Q: The target is a CopC domain-containing protein from Rhodobacterales.

Target sequence: MRRLFAALAVVAFATAAQAHNLNVFAFVEDGTVVVETKFSTGKIPVSGEVRVLNAASEVVLTLPLQEDGTVRFPLDPDAASGGLTIEVMTGEGHDDYWILTPEDIANGSES

Starting minibinder: SLEDEIGIVKRLLAGVQIRKEQLKREYRNKLNAQSKAENNTPEARNEVINQFFDAFEKTDAVQAVLEAALAALEVLLAIQRALQHQ

The predicted pose of the binder on its target:
């Protein structure tokens, strides 16, 4: 019983320690897609992978997250037709996404 | 029962996910409205983005409490079941 309880307590503690969530926000400005990230603790992730998916859920671009928790890339109007999904993965199950709608893209493409 | 309490916490966690999707939709709309404002500035846009991260951090805090409660309840249930085999 003591070994089972200790093992379960360790699992519960480790699970609680992994309560950090990644939060992603993205927008289009002057024909550039801007992605910003932050952990739920307020800390900035310093590494990760950004995947850009088109409306058909095909990956059209993969970029490394910059050390300031951001990535910027030029909008490709053909790939952005129908919207874009921005997936960000920082490892250890910390991922999030943001959907840029056709309206978001149109508003940010004017420059 | 522990099983009933676990069920309640799981339903609350599902509600947190719904709230997160609602926040994303709300701030997407808020940023679009800000970008069309006659007095739009980089500072005003950044305030919208900061408000989003602040709101999400609060929702994440609620989620963390619920996840901890769920983990504790599942441990208690496992102990209860182990004792019933003795």
């Amino acid at each position: 019983m003591r070994r089972l309880f200790a093992a379960l307590a360790v699992v519960a503690f480790a699970t609680a320690a992994q309560a950090h969530n990644l939060n992603v926000f993205a927008f289009v400005e002057d024909g550039t897609v801007v992605v910003e990230t932050k952990f739920s603790t307020g800390k900035i992730p310093v590494s990760g992978e950004v995947r850009v998916l088109n409306a058909a859920s095909e990956v059209v671009l993969t970029l490394p997250l910059q050390e300031d928790g951001t990535v910027r890339f030029p909008l490709d109007p053909d790939a952005a037709s129908g919207g874009l999904t921005i997936e960000v993965m920082t490892g250890e199950g910390h991922d999030d996404y943001w959907i840029l709608t056709p309206e978001d893209i149109a508003n940010g493409s004017e420059s | 029962s522990l099983e009933d309490e676990i069920g309640i916490v799981k339903r609350l966690l599902a509600g947190v996910q719904i709230r997160k999707e609602q926040l994303k939709r709300e701030y997407r709309n808020k940023l679009n409205a800000q970008s069309k404002a006659e007095n739009n500035t980089p500072e005003a846009r950044n305030e919208v983005i900061n408000q989003f991260f602040d709101a999400f951090e609060k929702t994440d805090a609620v989620q963390a409490v619920l996840e901890a409660a769920l983990a504790a309840l599942e441990v208690l249930l496992a102990i209860q079941r182990a004792l019933q085999h003795q």

A: All structures and binding outcomes here are predictions, untested by experiment.

Q: Binder Glu57, in helix 2, rests against target Ser40. Will p.Glu57Gln let the binder engage the target more strongly?

A: No, predicted binding is about as strong, so the starting design remains the parent. Glutamine keeps the contact and adds a hydrogen bond to Ser40's backbone, which may only replace one to water.

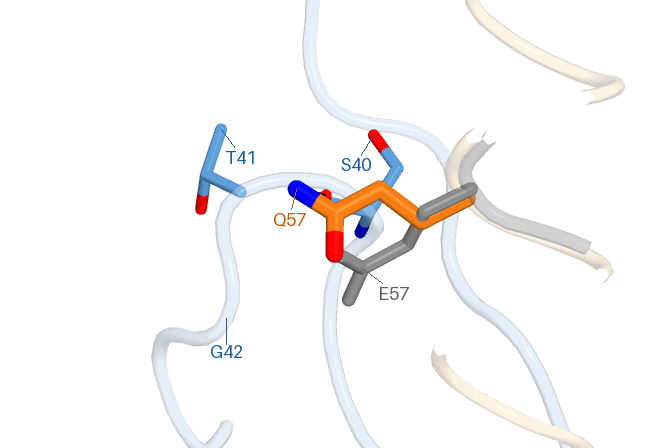
p.Glu57Gln near target Ser40, with the old side chain gray, the new one orange and target residues blue. These views use one predicted model apiece and draw its polar contacts as dashes; the description keeps to bonds found in a majority of the models.

Q: Binder Leu31, in helix 1, touches target Phe25 and Phe27, while binder Phe52, in helix 2, meets target Phe25 and Trp98. What's the verdict on p.Leu31Tyr + p.Phe52Tyr?

A: Favourable: predicted binding improves greatly, and this becomes the parent. Both tyrosines keep those contacts, and Tyr52 also touches target Val24 and hydrogen-bonds to its backbone. Binder Lys24 now leans on target Tyr97. Tyrosines plausibly suit this aromatic patch, though neither mutation can be credited alone.

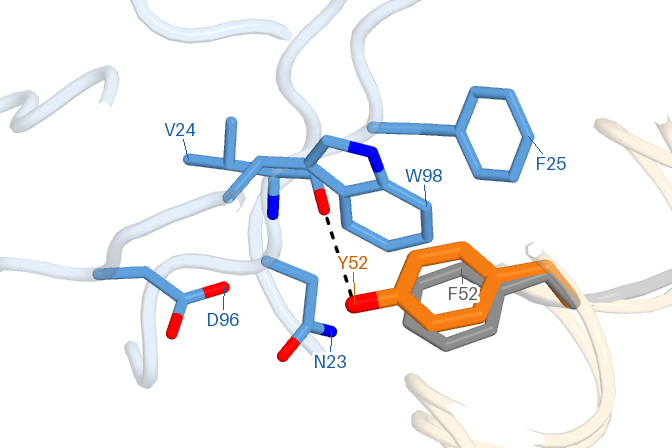
p.Phe52Tyr beside target Val24, Phe25 and Trp98.

Q: Binder Asn32, in helix 1, hydrogen-bonds to target Asp104, and binder Ile49, in helix 2, sits against target Phe25, Phe27 and Glu36. How does p.Asn32His + p.Ile49His compare with the parent?

A: It probably underperforms by a wide margin and is dropped. His32 bonds to target Glu103 and Asn107 instead, and His49 bonds to Glu36 while still touching both rings. A polar side chain may fit that greasy surface poorly, despite the new hydrogen bonds.

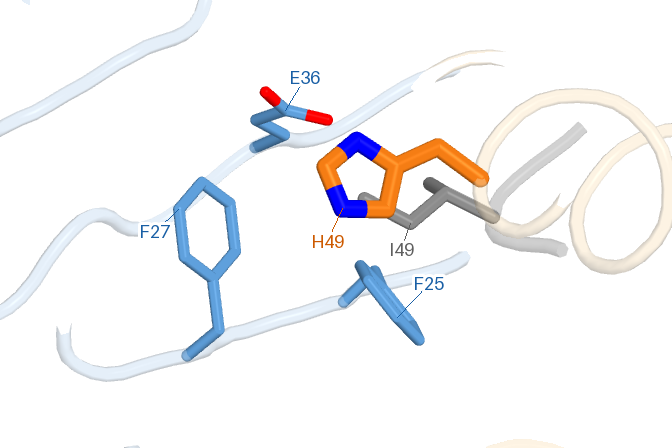
p.Ile49His beside target Phe25, Phe27 and Glu36.

Q: In binder helix 2, Asn46 has no lasting contact and Glu57 touches target Ser40. Will p.Asn46Gln + p.Glu57Ala strengthen binding?

A: Yes, modelled binding is stronger, and both mutations join the parent. Gln46 hydrogen-bonds to target Glu36 and Ala57 still touches Ser40, although binder Tyr52 loses its backbone bond. Glutamine's longer reach may help, as may alanine's preference for helices.

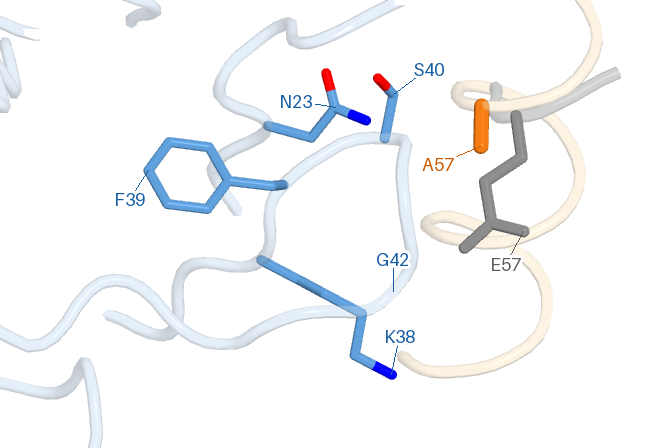
p.Glu57Ala near target Lys38 and Ser40.

Q: Binder Ala61, in helix 2, has no regular partner on the target. What's the verdict on p.Ala61Phe?

A: Neutral. Predicted binding is unchanged, so alanine stays. The ring reaches target Phe13 and Ala16, and binder Val65 also meets Ala16, suggesting that extra contact in this region is worth little.

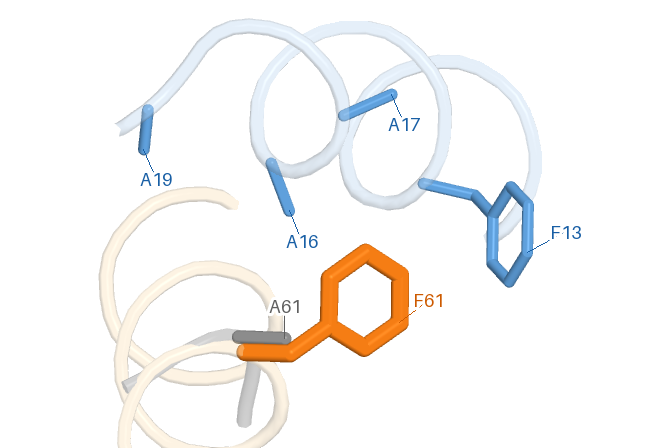
p.Ala61Phe near target Phe13 and Ala16.

Q: In binder helix 1, Val9 makes no consistent contact and Glu21 hydrogen-bonds to target Tyr97. Evaluate p.Val9Ser + p.Glu21Ser against the parent.

A: It probably matches the parent, which is retained. Neither serine engages the target, so Glu21's bond appears dispensable.

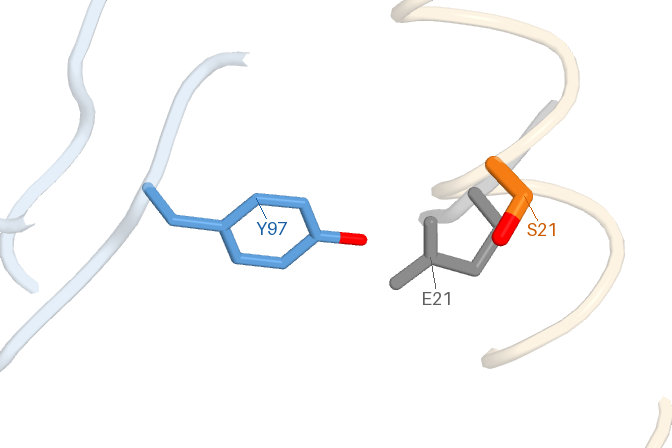
p.Glu21Ser shown with target Tyr97.

Q: Binder Ile49 contacts target Phe25, Phe27 and Glu36, and Val65, further along the same helix, contacts target Ala12. Will p.Ile49Leu + p.Val65Ile tighten binding?

A: No, computed binding is weaker, and the parent stands. Leu49 keeps the same partners, while Ile65 loses its contact. Leucine branches further from the backbone than isoleucine and may fit less snugly, but the loss at 65 could also matter.

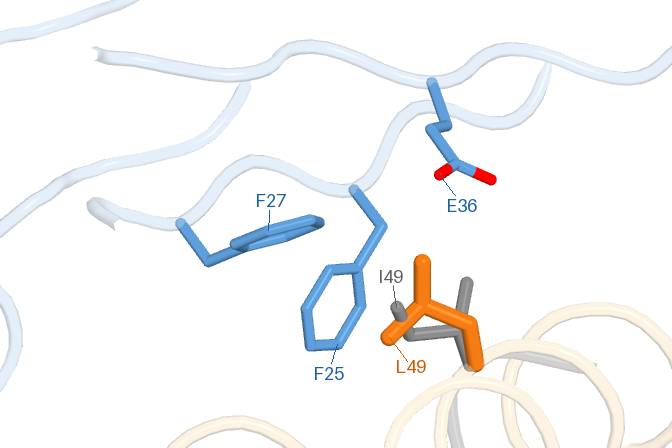
p.Ile49Leu beside target Phe25, Phe27 and Glu36.

Q: Binder Arg28, in helix 1, forms a salt bridge with target Asp104. Binder Phe53, in helix 2, lies across target strand residues Asn23, Val24, Glu36, Thr37 and Lys38. What's the verdict on p.Arg28Phe + p.Phe53Tyr?

A: Unfavourable, with weaker predicted binding, so neither is kept. Phe28 touches target Phe27, Trp98, Leu100 and Asp104, but the salt bridge goes, as does binder Asn32's bond. Binder Arg25 pairs with Asp104 instead. Tyr53 hydrogen-bonds to Glu36 and leaves Val24. Either rearrangement could be responsible.

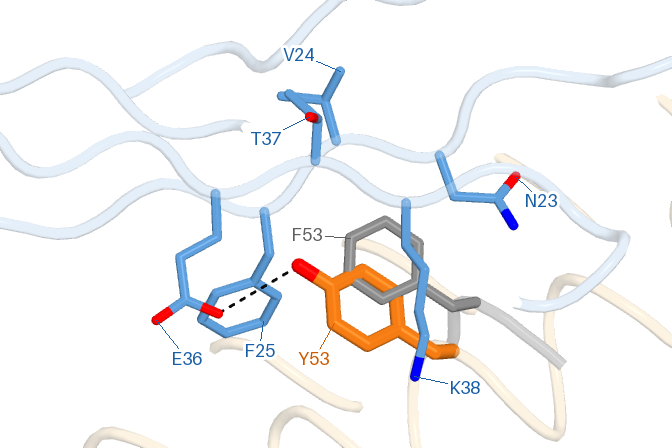
p.Phe53Tyr in the double mutant, with target Asn23, Val24, Glu36 and Lys38.

Q: How does p.Phe53Tyr alone, at that same strand site, compare with the parent?

A: It probably underperforms, so phenylalanine stays. Tyrosine retains only target Asn23 and Lys38. Binder Ile49 loses target Glu36, and binder Asp60 moves a hydrogen bond from target Asn23 to Ser40. The site seems to accommodate the added hydroxyl poorly.

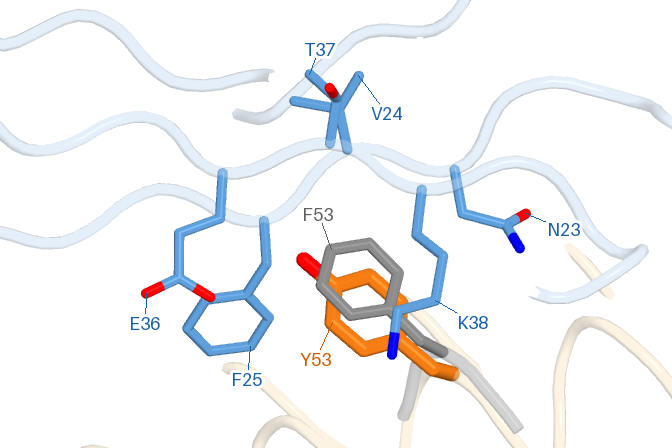
p.Phe53Tyr alone, with target Asn23, Val24, Glu36 and Lys38.

Q: Binder Asp60, in helix 2, hydrogen-bonds to target Asn21 and Asn23 and touches Ser40. Will p.Asp60Ala give a stronger hold?

A: No, the expected hold is about the same, and the parent is unchanged. Alanine touches only Asn21. New hydrogen bonds from binder Lys20 to Asn21, and from binder Tyr52 to target Val24's backbone, may compensate.

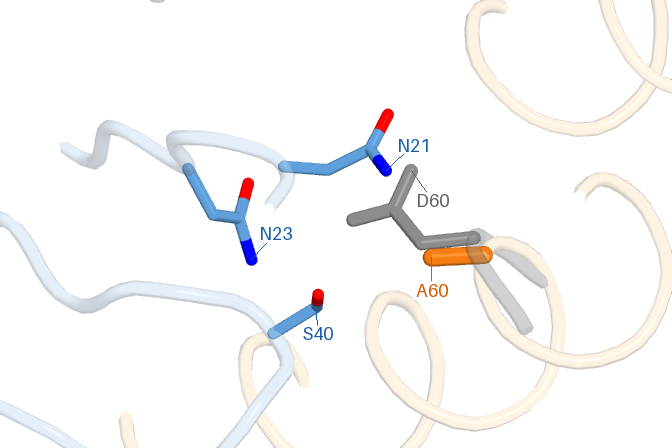
p.Asp60Ala near target Asn21, Asn23 and Ser40.

Q: Binder Glu21 and Asn32 hydrogen-bond to target Tyr97 and Asp104, respectively. What's the verdict on p.Glu21Trp + p.Asn32Lys?

A: Neutral in the prediction, so neither is adopted. Trp21 only grazes Tyr97, while Lys32 forms a salt bridge with target Glu103. Swapping one acidic partner for its neighbour may be an even trade.

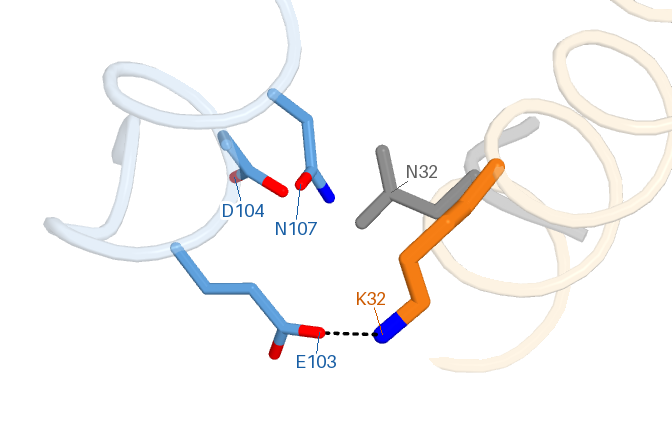
p.Asn32Lys near target Glu103, Asp104 and Asn107.

Q: Binder Lys36, in helix 1, makes a salt bridge to target Glu103, and binder Asp60 bonds to target Asn21 and Asn23. Evaluate p.Lys36Gln + p.Asp60Leu.

A: It probably falls short of the parent and is set aside. Gln36 hydrogen-bonds to target Asn107, and Leu60 touches target Asn21 and Ser40 without bonding. Since alanine is tolerated at 60, leucine's greasy bulk among polar residues may be the trouble, though the lost salt bridge could contribute.

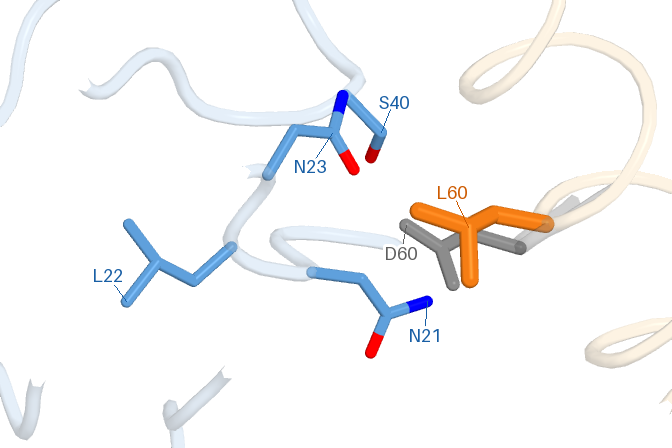
p.Asp60Leu near target Asn21, Asn23 and Ser40.

Q: With binder Lys36 paired to target Glu103, and binder Ile49 against target Phe25, Phe27 and Glu36, will p.Lys36Leu + p.Ile49Val bind more strongly?

A: No, about as strongly by prediction, so the parent stays. Leu36 lets go of the target, suggesting that its salt bridge is optional. Val49 loses Glu36 but keeps both rings, perhaps because it shares isoleucine's branching at the beta carbon.

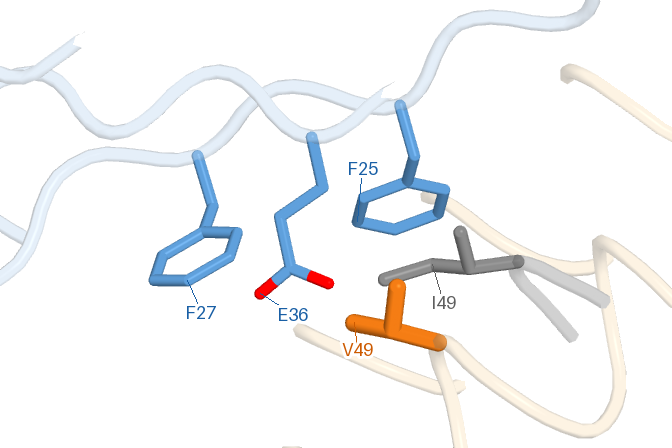
p.Ile49Val beside target Phe25, Phe27 and Glu36.

Q: In binder helix 2, Ala69 touches target Leu8, and Leu73 just brushes target Leu4. What's the verdict on p.Ala69Trp + p.Leu73Ile?

A: Neutral. Computed binding is unchanged, and neither carries forward. Neither new side chain holds a target contact, so this stretch likely contributes little.

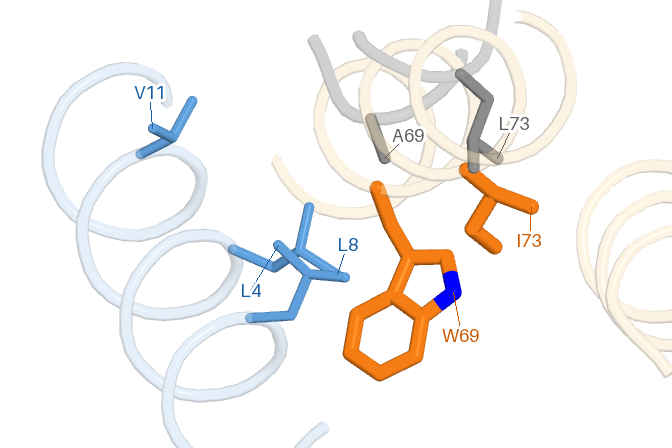
p.Ala69Trp + p.Leu73Ile with target Leu4, Leu8 and Val11.

Q: Binder Tyr31 and Ile49 both lie against target Phe25 and Phe27, with Ile49 also reaching Glu36. How does p.Tyr31Leu + p.Ile49Gly compare with the parent?

A: It probably does far worse and is discarded. Leu31 still meets both rings, but Gly49 hardly reaches Phe25. The binder shifts, separating its Phe53 from target Val24 and breaking Asn32's bond to target Asp104. Lost hydrophobic bulk is a likely cause, and glycine may also loosen the helix.

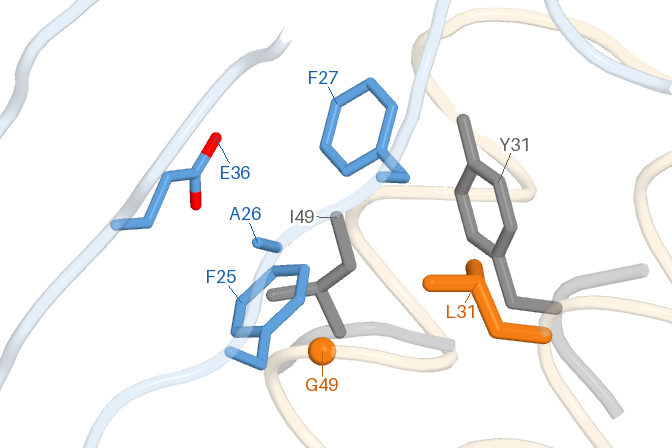
p.Tyr31Leu + p.Ile49Gly with target Phe25, Phe27 and Glu36.

Q: Binder Phe56, in helix 2, rests on target Asn23. Will p.Phe56Thr let the binder engage more strongly?

A: Yes, predicted binding is stronger, and this becomes the parent. Threonine keeps the contact and adds a hydrogen bond to Asn23. A small hydroxyl-bearing residue likely suits that amide better than a large nonpolar ring does.

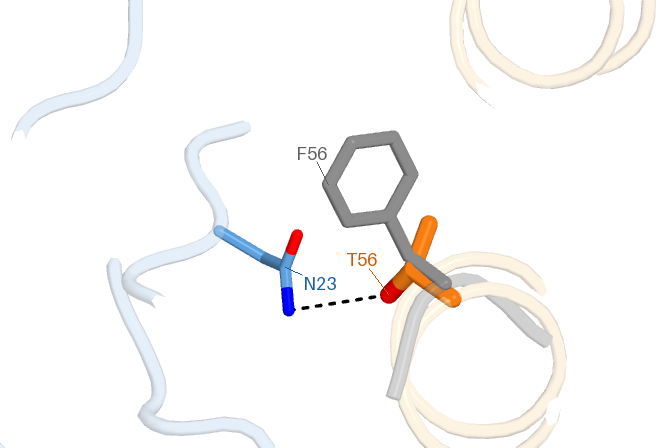
p.Phe56Thr beside target Asn23.

Q: Binder Glu5, in helix 1, has no stable contact, while binder Phe53 spans target Asn23, Val24, Glu36, Thr37 and Lys38. What's the verdict on p.Glu5Val + p.Phe53Ser?

A: Unfavourable, with much weaker predicted binding, so the parent stands. Val5 stays off the target, and Ser53 touches only target Ser40. The binder repositions, and its Glu21 and Lys24 lose target Tyr97. Removing the ring is the likelier cause, though this mutant doesn't isolate it.

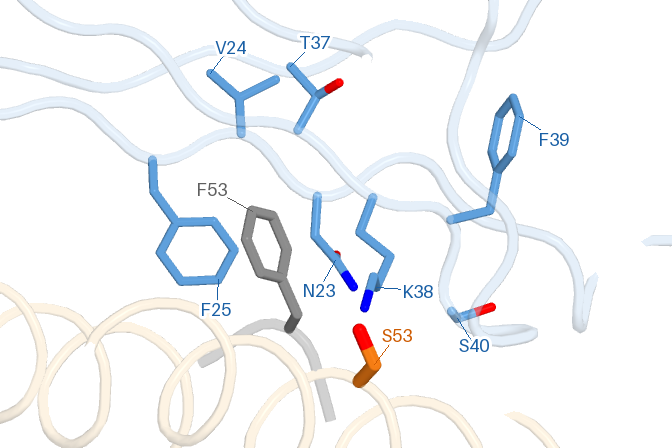
p.Phe53Ser with target Asn23, Val24, Lys38 and Ser40.

Q: Which design is best overall?

A: The one carrying p.Leu31Tyr + p.Asn46Gln + p.Phe52Tyr + p.Phe56Thr + p.Glu57Ala. Its interface is confidently modelled, and it is predicted to bind far better than the start.

Its sequence: SLEDEIGIVKRLLAGVQIRKEQLKREYRNKYNAQSKAENNTPEARQEVINQYFDATAKTDAVQAVLEAALAALEVLLAIQRALQHQ

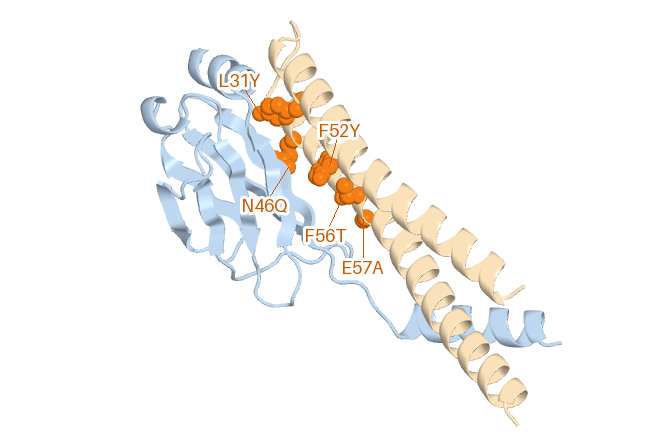
The final complex, with the target pale blue, the binder pale orange and side chains that differ from the start as orange spheres.

Q: What does this target want from a binder?

A: The predictions favour a hydrophobic core over the target's strands. Binder tyrosines at 31 and 52 together cover target Phe25, Phe27 and Trp98, with a beta-branched isoleucine or valine at binder position 49 and phenylalanine at 53.

Around that core, they favour polar partners for polar residues: binder Thr56 for target Asn23, and binder Gln46, introduced alongside Ala57, for target Glu36. The best design also keeps binder Lys24 against target Asp96, Tyr97 and Trp98, and binder Arg28 and Arg45 paired with target Asp104 and Glu29, though no mutant isolates their worth.

Binder positions 21, 61, 69 and 73 look tolerant. The predictions argue against tyrosine at 53 and, from paired mutations only, against serine there, histidine, leucine or glycine at 49, and leucine at 60. An extra hydrogen bond does not appear to make up for a disturbed core.